A glutamate, with a charged side chain set among leucines and valines, is the landmark of this site on a TusA family sulfurtransferase from a Deltaproteobacteria bacterium. The binder is a nanobody of 119 residues. Every structure and binding outcome here comes from computation rather than measurement.

The target: MSNSSPSSLPPTSWSPGDESLDLTGETCPFTFVRTRIALEALPIGGVLRVIVDHEPAVRNIPRSAREWGQEVLAVTVLAEQRWAIDLVRLVR

The starting nanobody: QVQLVESGGGLVQPGGSLRLSCAASGSIFGIHIQGWYRQAPGEQRESVASMQRDGDTYYADSVKGRFTISRDNAKNTVALQMNSLKPEDTAVYYCHAILRTRGGAEIYWGQGTQVTVSS

Predicted structure:
């Protein structure tokens, strides 16, 4: 293991060591249902990247996650009609 | 590692204003998000506003247009300006910070400051 690689201390919202969940092809409300299940499986401080291609989910997942008490680290456009939503578990 | 100290709470009449402040100290590099949650008696903690390192902000629908989050980098403080306060804004307000780590995030909370809006 090399210590010469810089740890990513800059504000990246997600890294390869974090969990991801591919929800391409899913629609609301199943996008949030699956997101909640995945995030609940993580400890407090766990980070989850959710990949969606359903545009309403880009607003609905962040809104619902925050109403639930969790936090959104970023929403990133990956490609046309493809987004990453990075979430962190703050509360049980 | 990180200590958060809130101040600025108090009693205010409806329509009034308060400014909350949160000073962060310690190992503050790596803070990704700072923000404010609130909790009324018998309720779950709810997000109020947050600010990412790059300056992007979020506001709950219930406070949009009335509350403003800001940061003073020289003092390592984050403030919440609360205008047009309503009785339903009554709660304990908690500052929080999220630090990114290699395997997740570290979550820090302040002790809370009481805001009471009553006529």
């Amino acid at each position: 293991m090399s210590n010469s690689s810089p740890s990513s201390l800059p504000p990246t919202s997600w890294s390869p060591g974090d969990e991801s969940l591919d929800l391409t092809g899913e629609t609301c409300p199943f996008t949030f249902v699956r997101t909640r299940i995945a995030l609940e499986a993580l400890p407090i401080g766990g980070v989850l990247r959710v990949i969606v291609d359903h545009e309403p989910a880009v607003r609905n997942i962040p809104r619902s996650a925050r109403e639930w008490g969790q936090e959104v680290l970023a929403v990133t456009v990956l490609a046309e009609q493809r987004w990453a939503i990075d979430l962190v578990r703050l509360v049980r | 590692q990180v200590q958060l100290v809130e101040s600025g709470g108090g009693l205010v009449q409806p329509g009034g204003s308060l400014r909350l402040s949160c000073a962060a100290s310690g190992s503050i590099f790596g803070i990704h998000i700072q923000g404010w949650y609130r909790q009324a008696p018998g309720e779950q903690r709810e997000s109020v506003a947050s600010m990412q390192r790059d300056g992007d902000t979020y506001y709950a629908d219930s406070v949009k247009g009335r509350f403003t989050i800001s940061r003073d980098n020289a003092k390592n403080t984050v403030a919440l300006q609360m205008n047009s306060l309503k009785p339903e804004d009554t709660a304990v307000y908690y500052c929080h910070a999220i630090l990114r780590t290699r395997g997740g995030a570290e979550i820090y909370w302040g002790q809370g400051t009481q805001v009471t809006v009553s006529s």

Residues are numbered sequentially along each chain, not by an antibody scheme. That glutamate is target E71. At the start, binder I33 and I98 lie against it, while CDR3 reaches target S13 and D18 through R100, and target I44, G45 and L90 through I107. Each design alters the working design, the best so far, and changes always refer to the nanobody.

What does Y58F do in CDR2?

Result: The ranking holds about level, so Y58 stays. Either ring rests against target R66, suggesting that the hydroxyl adds little. Elsewhere, binder H32 gains a hydrogen bond to the target's L73 backbone, and binder D61 comes near the like-charged target E67.

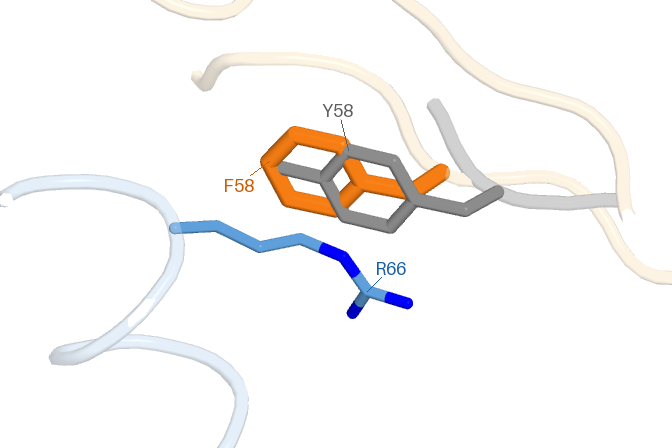
Y58F beside target R66, with the old side chain gray, the new one orange and the target's residues blue. Here and below, any dashes link polar atoms that lie close in one sampled model; only those that persist from model to model count as bonds in the text.

How do G104D and I107T fare together in CDR3?

Result: The pair ranks worse and is dropped. Binder G104 originally grazes target D18, G45 and V47, while I107 nestles against target I44, G45 and L90. The variant has no reliable pose. An aspartate may be repelled by D18, and threonine offers less hydrophobic surface, but the effects cannot be separated.

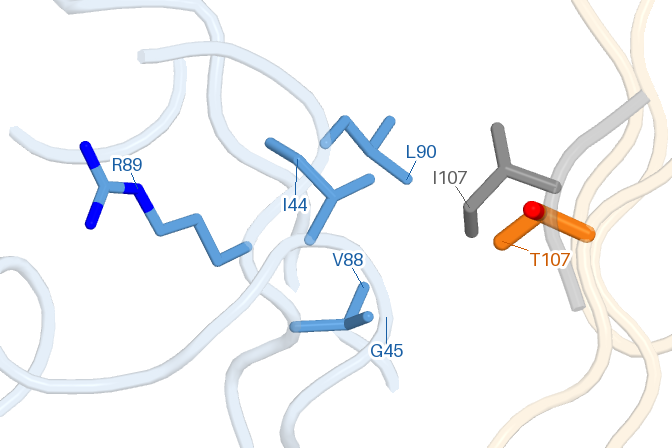
I107T with target I44, G45 and L90.

What happens with H32Y in CDR1?

Result: Predicted affinity is essentially unchanged, and H32 remains. The histidine only brushes target T12 and L73, whereas tyrosine leans on S13 and L73 and hydrogen bonds to the L73 backbone. Binder D61 again approaches target E67, which might offset the added contact.

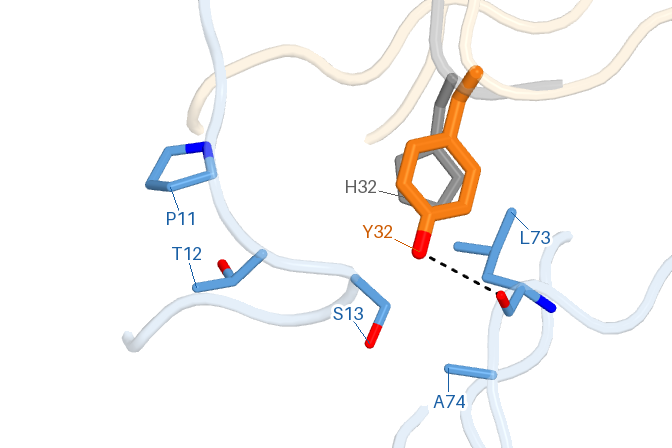
H32Y among target T12, S13 and L73.

How about G30N with I107Y?

Result: This design underperforms badly in silico and is set aside. Binder G30, in CDR1, has no lasting contact to lose, while I107 covers target I44, G45 and L90. Tyrosine may be too bulky there, or asparagine may reshape CDR1; without a dependable pose, either is a guess.

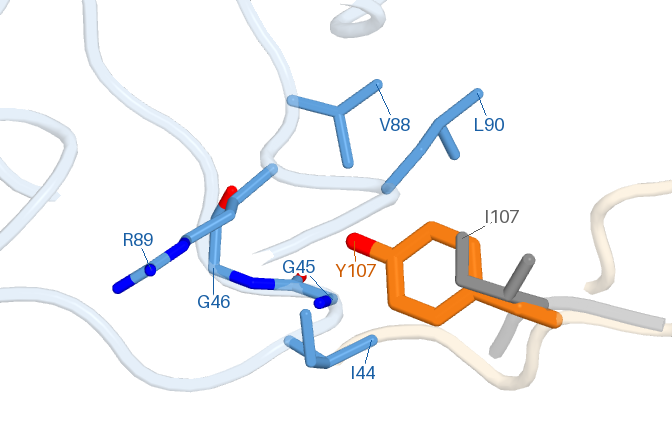
I107Y, overlaid on the working design's pose, near target I44, G45 and L90.

What comes of combining Y58I and I107D?

Result: The nanobody is far less likely to bind, by the model, and neither change is kept. No convincing pose emerges. The pair removes the ring against target R66 and puts a charge where isoleucine meets target I44 and L90. Burying a carboxylate is generally costly, though either change could be responsible.

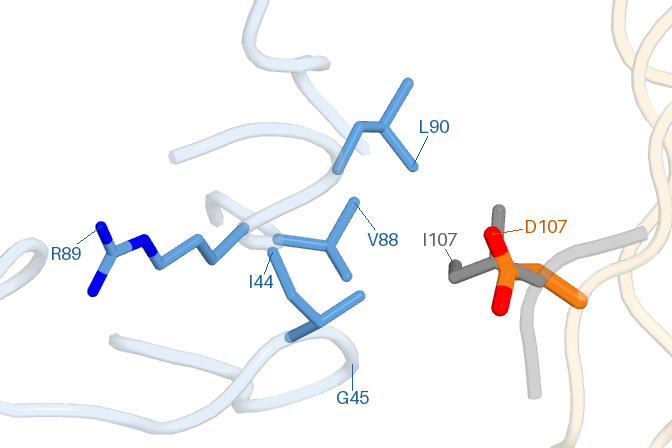
I107D, placed on the working design's pose, beside target I44, G45 and L90.

Where does R53S, in CDR2, leave the design?

Result: It ranks about the same, and R53 is retained. The arginine just skims target P11, and serine makes no persistent contact. This position appears to contribute little.

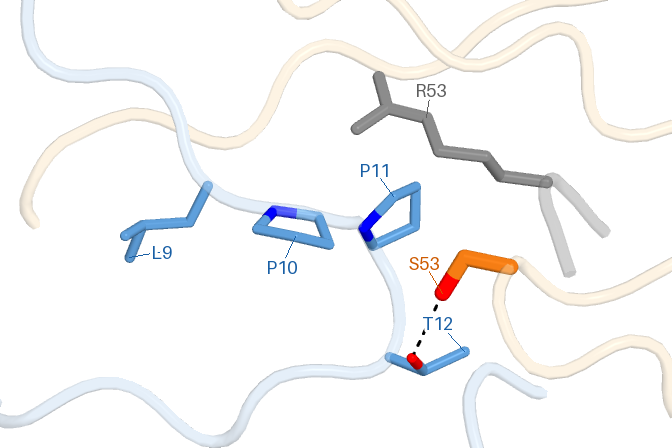
R53S near target P10, P11 and T12.

What is the effect of Q52I with R100L?

Result: Predicted affinity decreases sharply, so both are discarded. Binder Q52, in CDR2, hydrogen bonds to the target's L73 backbone. Binder R100 bonds to the target's S13 backbone, touches L73 and forms a salt bridge with D18. Hydrocarbon side chains cannot make those polar links, which may be why the model finds no trustworthy pose.

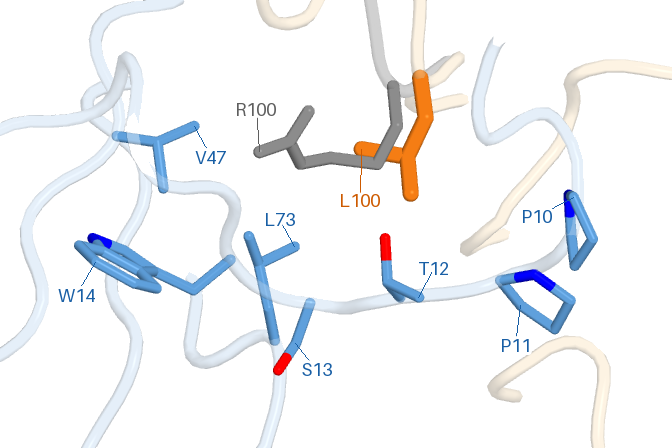
R100L, superimposed on the working design's pose, with target S13, W14, V47 and L73.

How does I98Y play out in CDR3?

Result: It is predicted to weaken binding, and I98 stays. The isoleucine fits against target E71 and L90, while the tyrosine variant cannot be placed with confidence. A long, rigid ring plausibly overfills a space suited to a compact side chain.

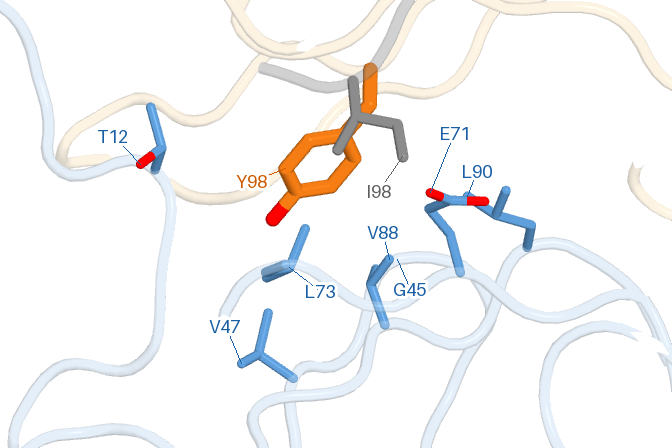
I98Y amid target E71, L73, V88 and L90.

What does Q52Y bring?

Result: It outperforms the starting nanobody in silico and becomes the working design. Glutamine's hydrogen bond to the target's L73 backbone gives way to tyrosine's bonds with target R66 and the V72 backbone, while the ring lies on L73. Tyrosine probably suits this spot because it can cover a leucine and still reach polar partners.

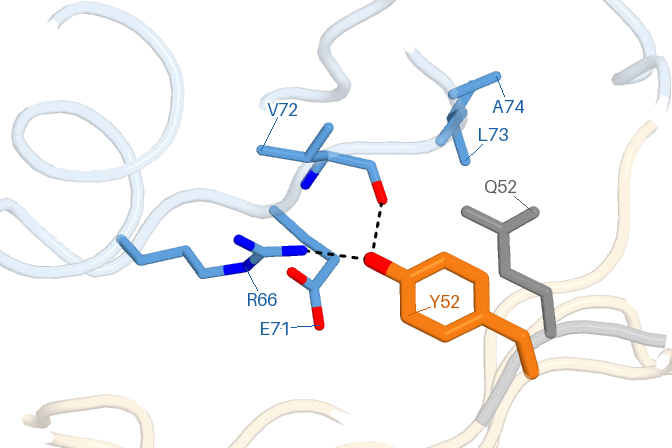
Q52Y with target R66, V72 and L73.

And D54I paired with I107Y?

Result: The design ranks much worse, has no credible pose and goes no further. Binder D54, in CDR2, hardly reaches target P10, whereas I107 sits on target G45 and L90. This is another large drop involving I107Y, now with a different partner, which casts suspicion on the tyrosine without isolating it.

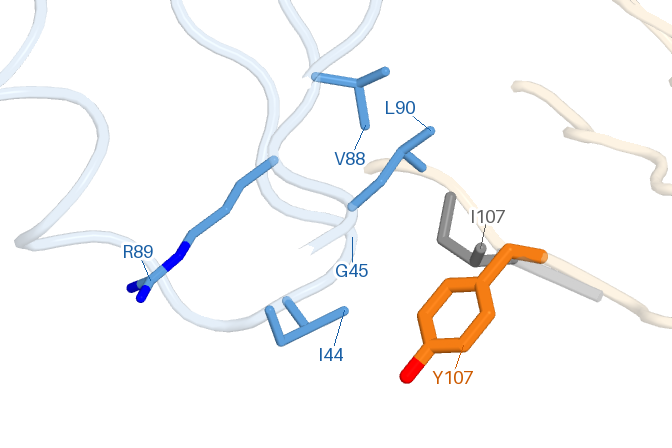
I107Y next to target G45, V88 and L90.

What follows from R100K and G103R in CDR3?

Result: Predicted affinity increases, and both join the working design. Lysine keeps the salt bridge to target D18 and the packing on S13 and V47, losing the S13 backbone bond but adding contact with W14. Binder G103 only grazes target D18, while its replacement, arginine, touches target G17 and hydrogen bonds to its backbone. This comparison cannot divide the credit.

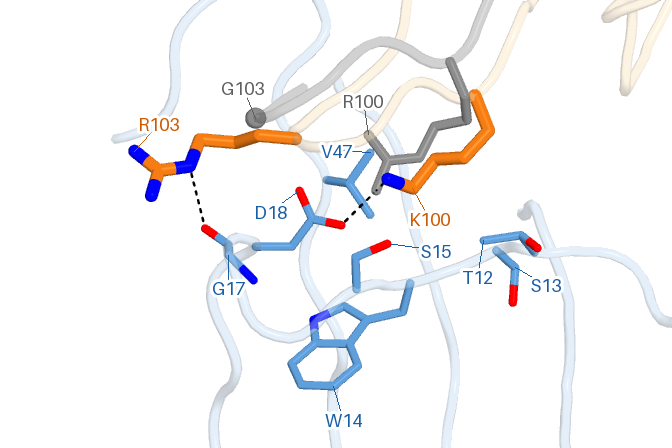
R100K and G103R with target S13, W14, G17, D18 and V47.

How does Y58F behave in this background?

Result: The model sees no real difference, so tyrosine remains. Both rings again lie against target R66, supporting the idea that the hydroxyl is dispensable.

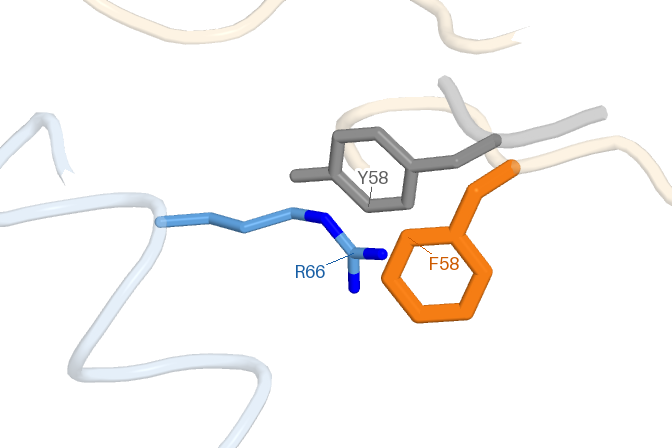
Y58F against target R66.

What if R103G restores the glycine?

Result: The ranking scarcely moves, and the working design keeps R103. The arginine's contacts with target G17 disappear, while the glycine backbone and binder K100 each hydrogen bond to target S15. Since the design holds its place without the arginine, R100K probably supplied the earlier gain.

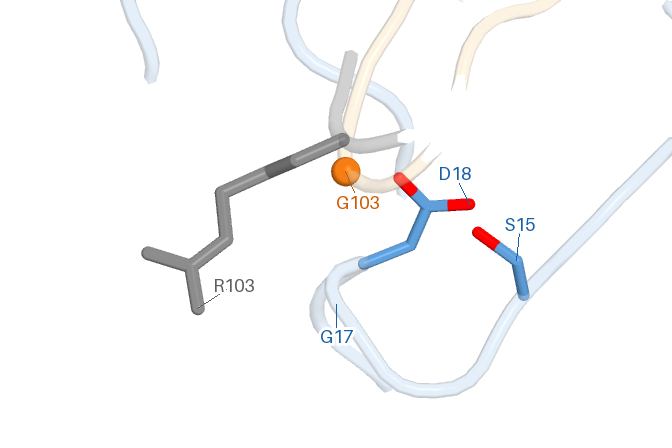
R103G near target S15, G17 and D18.

What does G104H do next door?

Result: It is predicted to weaken binding greatly, so G104 stays. Glycine's backbone hydrogen bonds to target D18; histidine loses that link and makes only glancing contact with target G45 and V47. Binder R103 also lets go of target G17. The loop may need a tight fit or a backbone shape that only glycine readily allows, which would also fit the earlier result involving G104D.

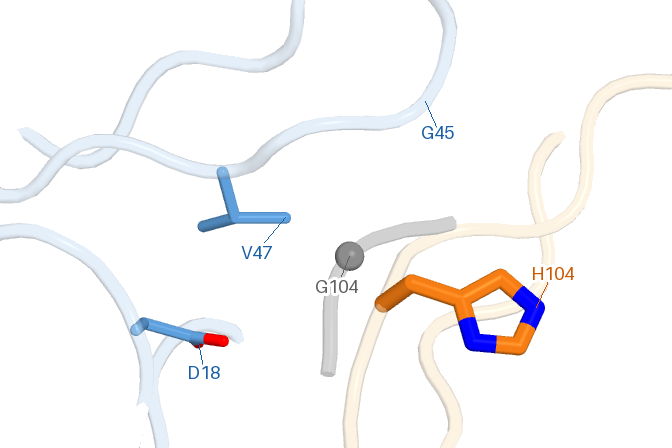
G104H with target D18, G45 and V47.

How do H32Q and H96F work out together?

Result: The pair ranks better and is carried forward. In this background, binder H32 contacts target P11 and L73 and bonds to the L73 backbone; glutamine bonds to the target's T12 backbone instead. In CDR3, H96 is only just in reach of target E71 and L90, whereas phenylalanine settles against L90. A new polar anchor or better hydrophobic cover could each explain the gain.

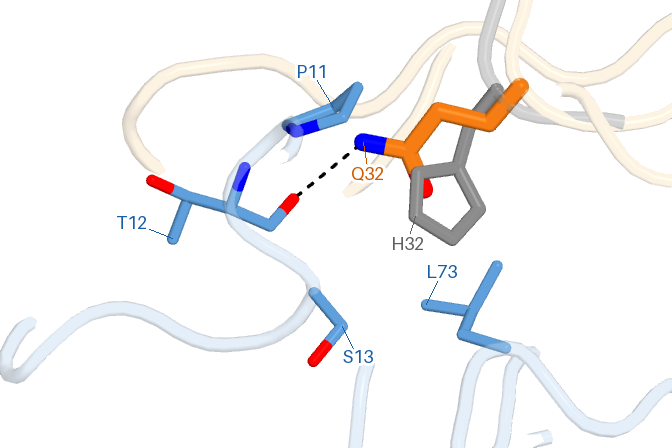
H32Q among target P11, T12, S13 and L73.

What happens when R103E reverses a charge?

Result: Predicted affinity stays about where it was, and R103 is retained. Glutamate still touches target G17 but lacks the backbone hydrogen bond. With arginine, glycine and glutamate all comparable, charge seems unimportant here, even near target D18.

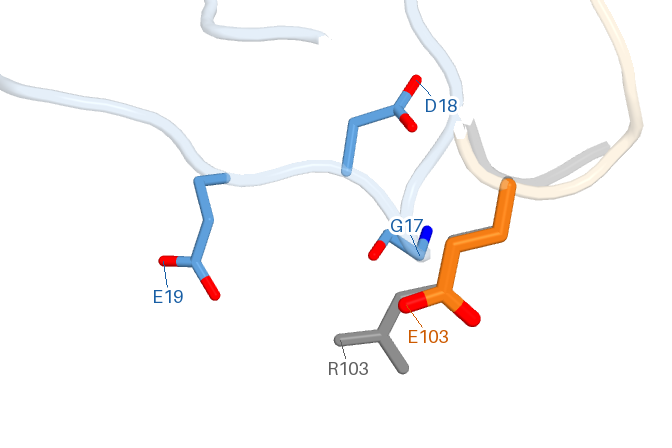
R103E beside target G17, D18 and E19.

What does I33N do in CDR1?

Result: The nanobody is more likely to bind, by the model, and the change is adopted. Isoleucine simply rests on target E71 and L73, while asparagine hydrogen bonds to E71 and the V72 backbone. Binder Y37, in the framework, gives up the target's G69 backbone and L90 to bond with E71 as well, and binder Q32 now presses on target S13 and L73. The likely benefit is that a partly covered carboxylate gains polar partners.

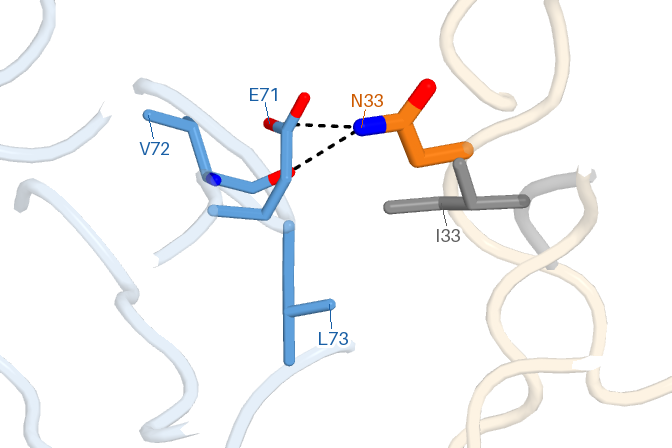
I33N with target E71, V72 and L73.

That design is the overall best. It carries H32Q, I33N, Q52Y, H96F, R100K and G103R, ranks far better than the start and has a confidently predicted interface.

Its sequence: QVQLVESGGGLVQPGGSLRLSCAASGSIFGIQNQGWYRQAPGEQRESVASMYRDGDTYYADSVKGRFTISRDNAKNTVALQMNSLKPEDTAVYYCFAILKTRRGAEIYWGQGTQVTVSS

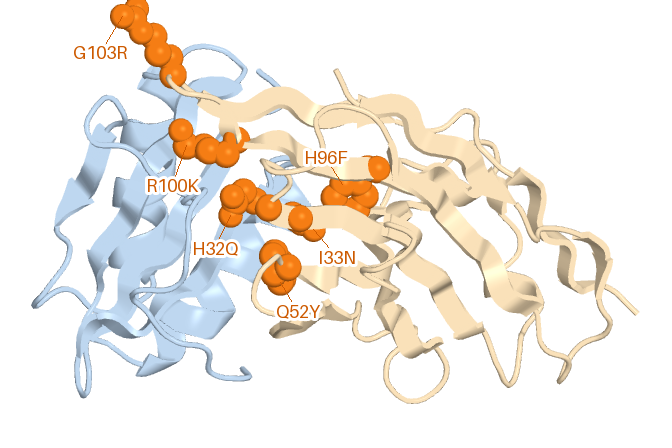
The whole final complex, with the target pale blue, the binder pale orange and the side chains that differ from the start as orange spheres.

The predictions favor a binder that meets the target's E71–L73 strand with hydrogen bonds as well as packing: asparagine at binder position 33 and Y37 for target E71, and tyrosine at 52 to cover target L73 and reach R66. Either tyrosine or phenylalanine serves at 58, against that same arginine. Along the target's loop near the N terminus, lysine at 100 is favored for pairing with D18 and lying against W14. Glutamine at 32 and phenylalanine at 96 are supported only as a pair, and F96 is not among the final model's clear contacts.

Toward target V88 and L90, the predictions favor keeping isoleucine at binder positions 98 and 107, although 107 is never changed alone. They also favor glycine at 104, next to the backbone bond between binder A105 and target G45. Positions 53 and 103 look tolerant. The things to avoid are a bulky ring at 98 or 104 and, on the evidence of paired changes, polar or aromatic replacements at 107 and purely hydrophobic side chains at both 52 and 100.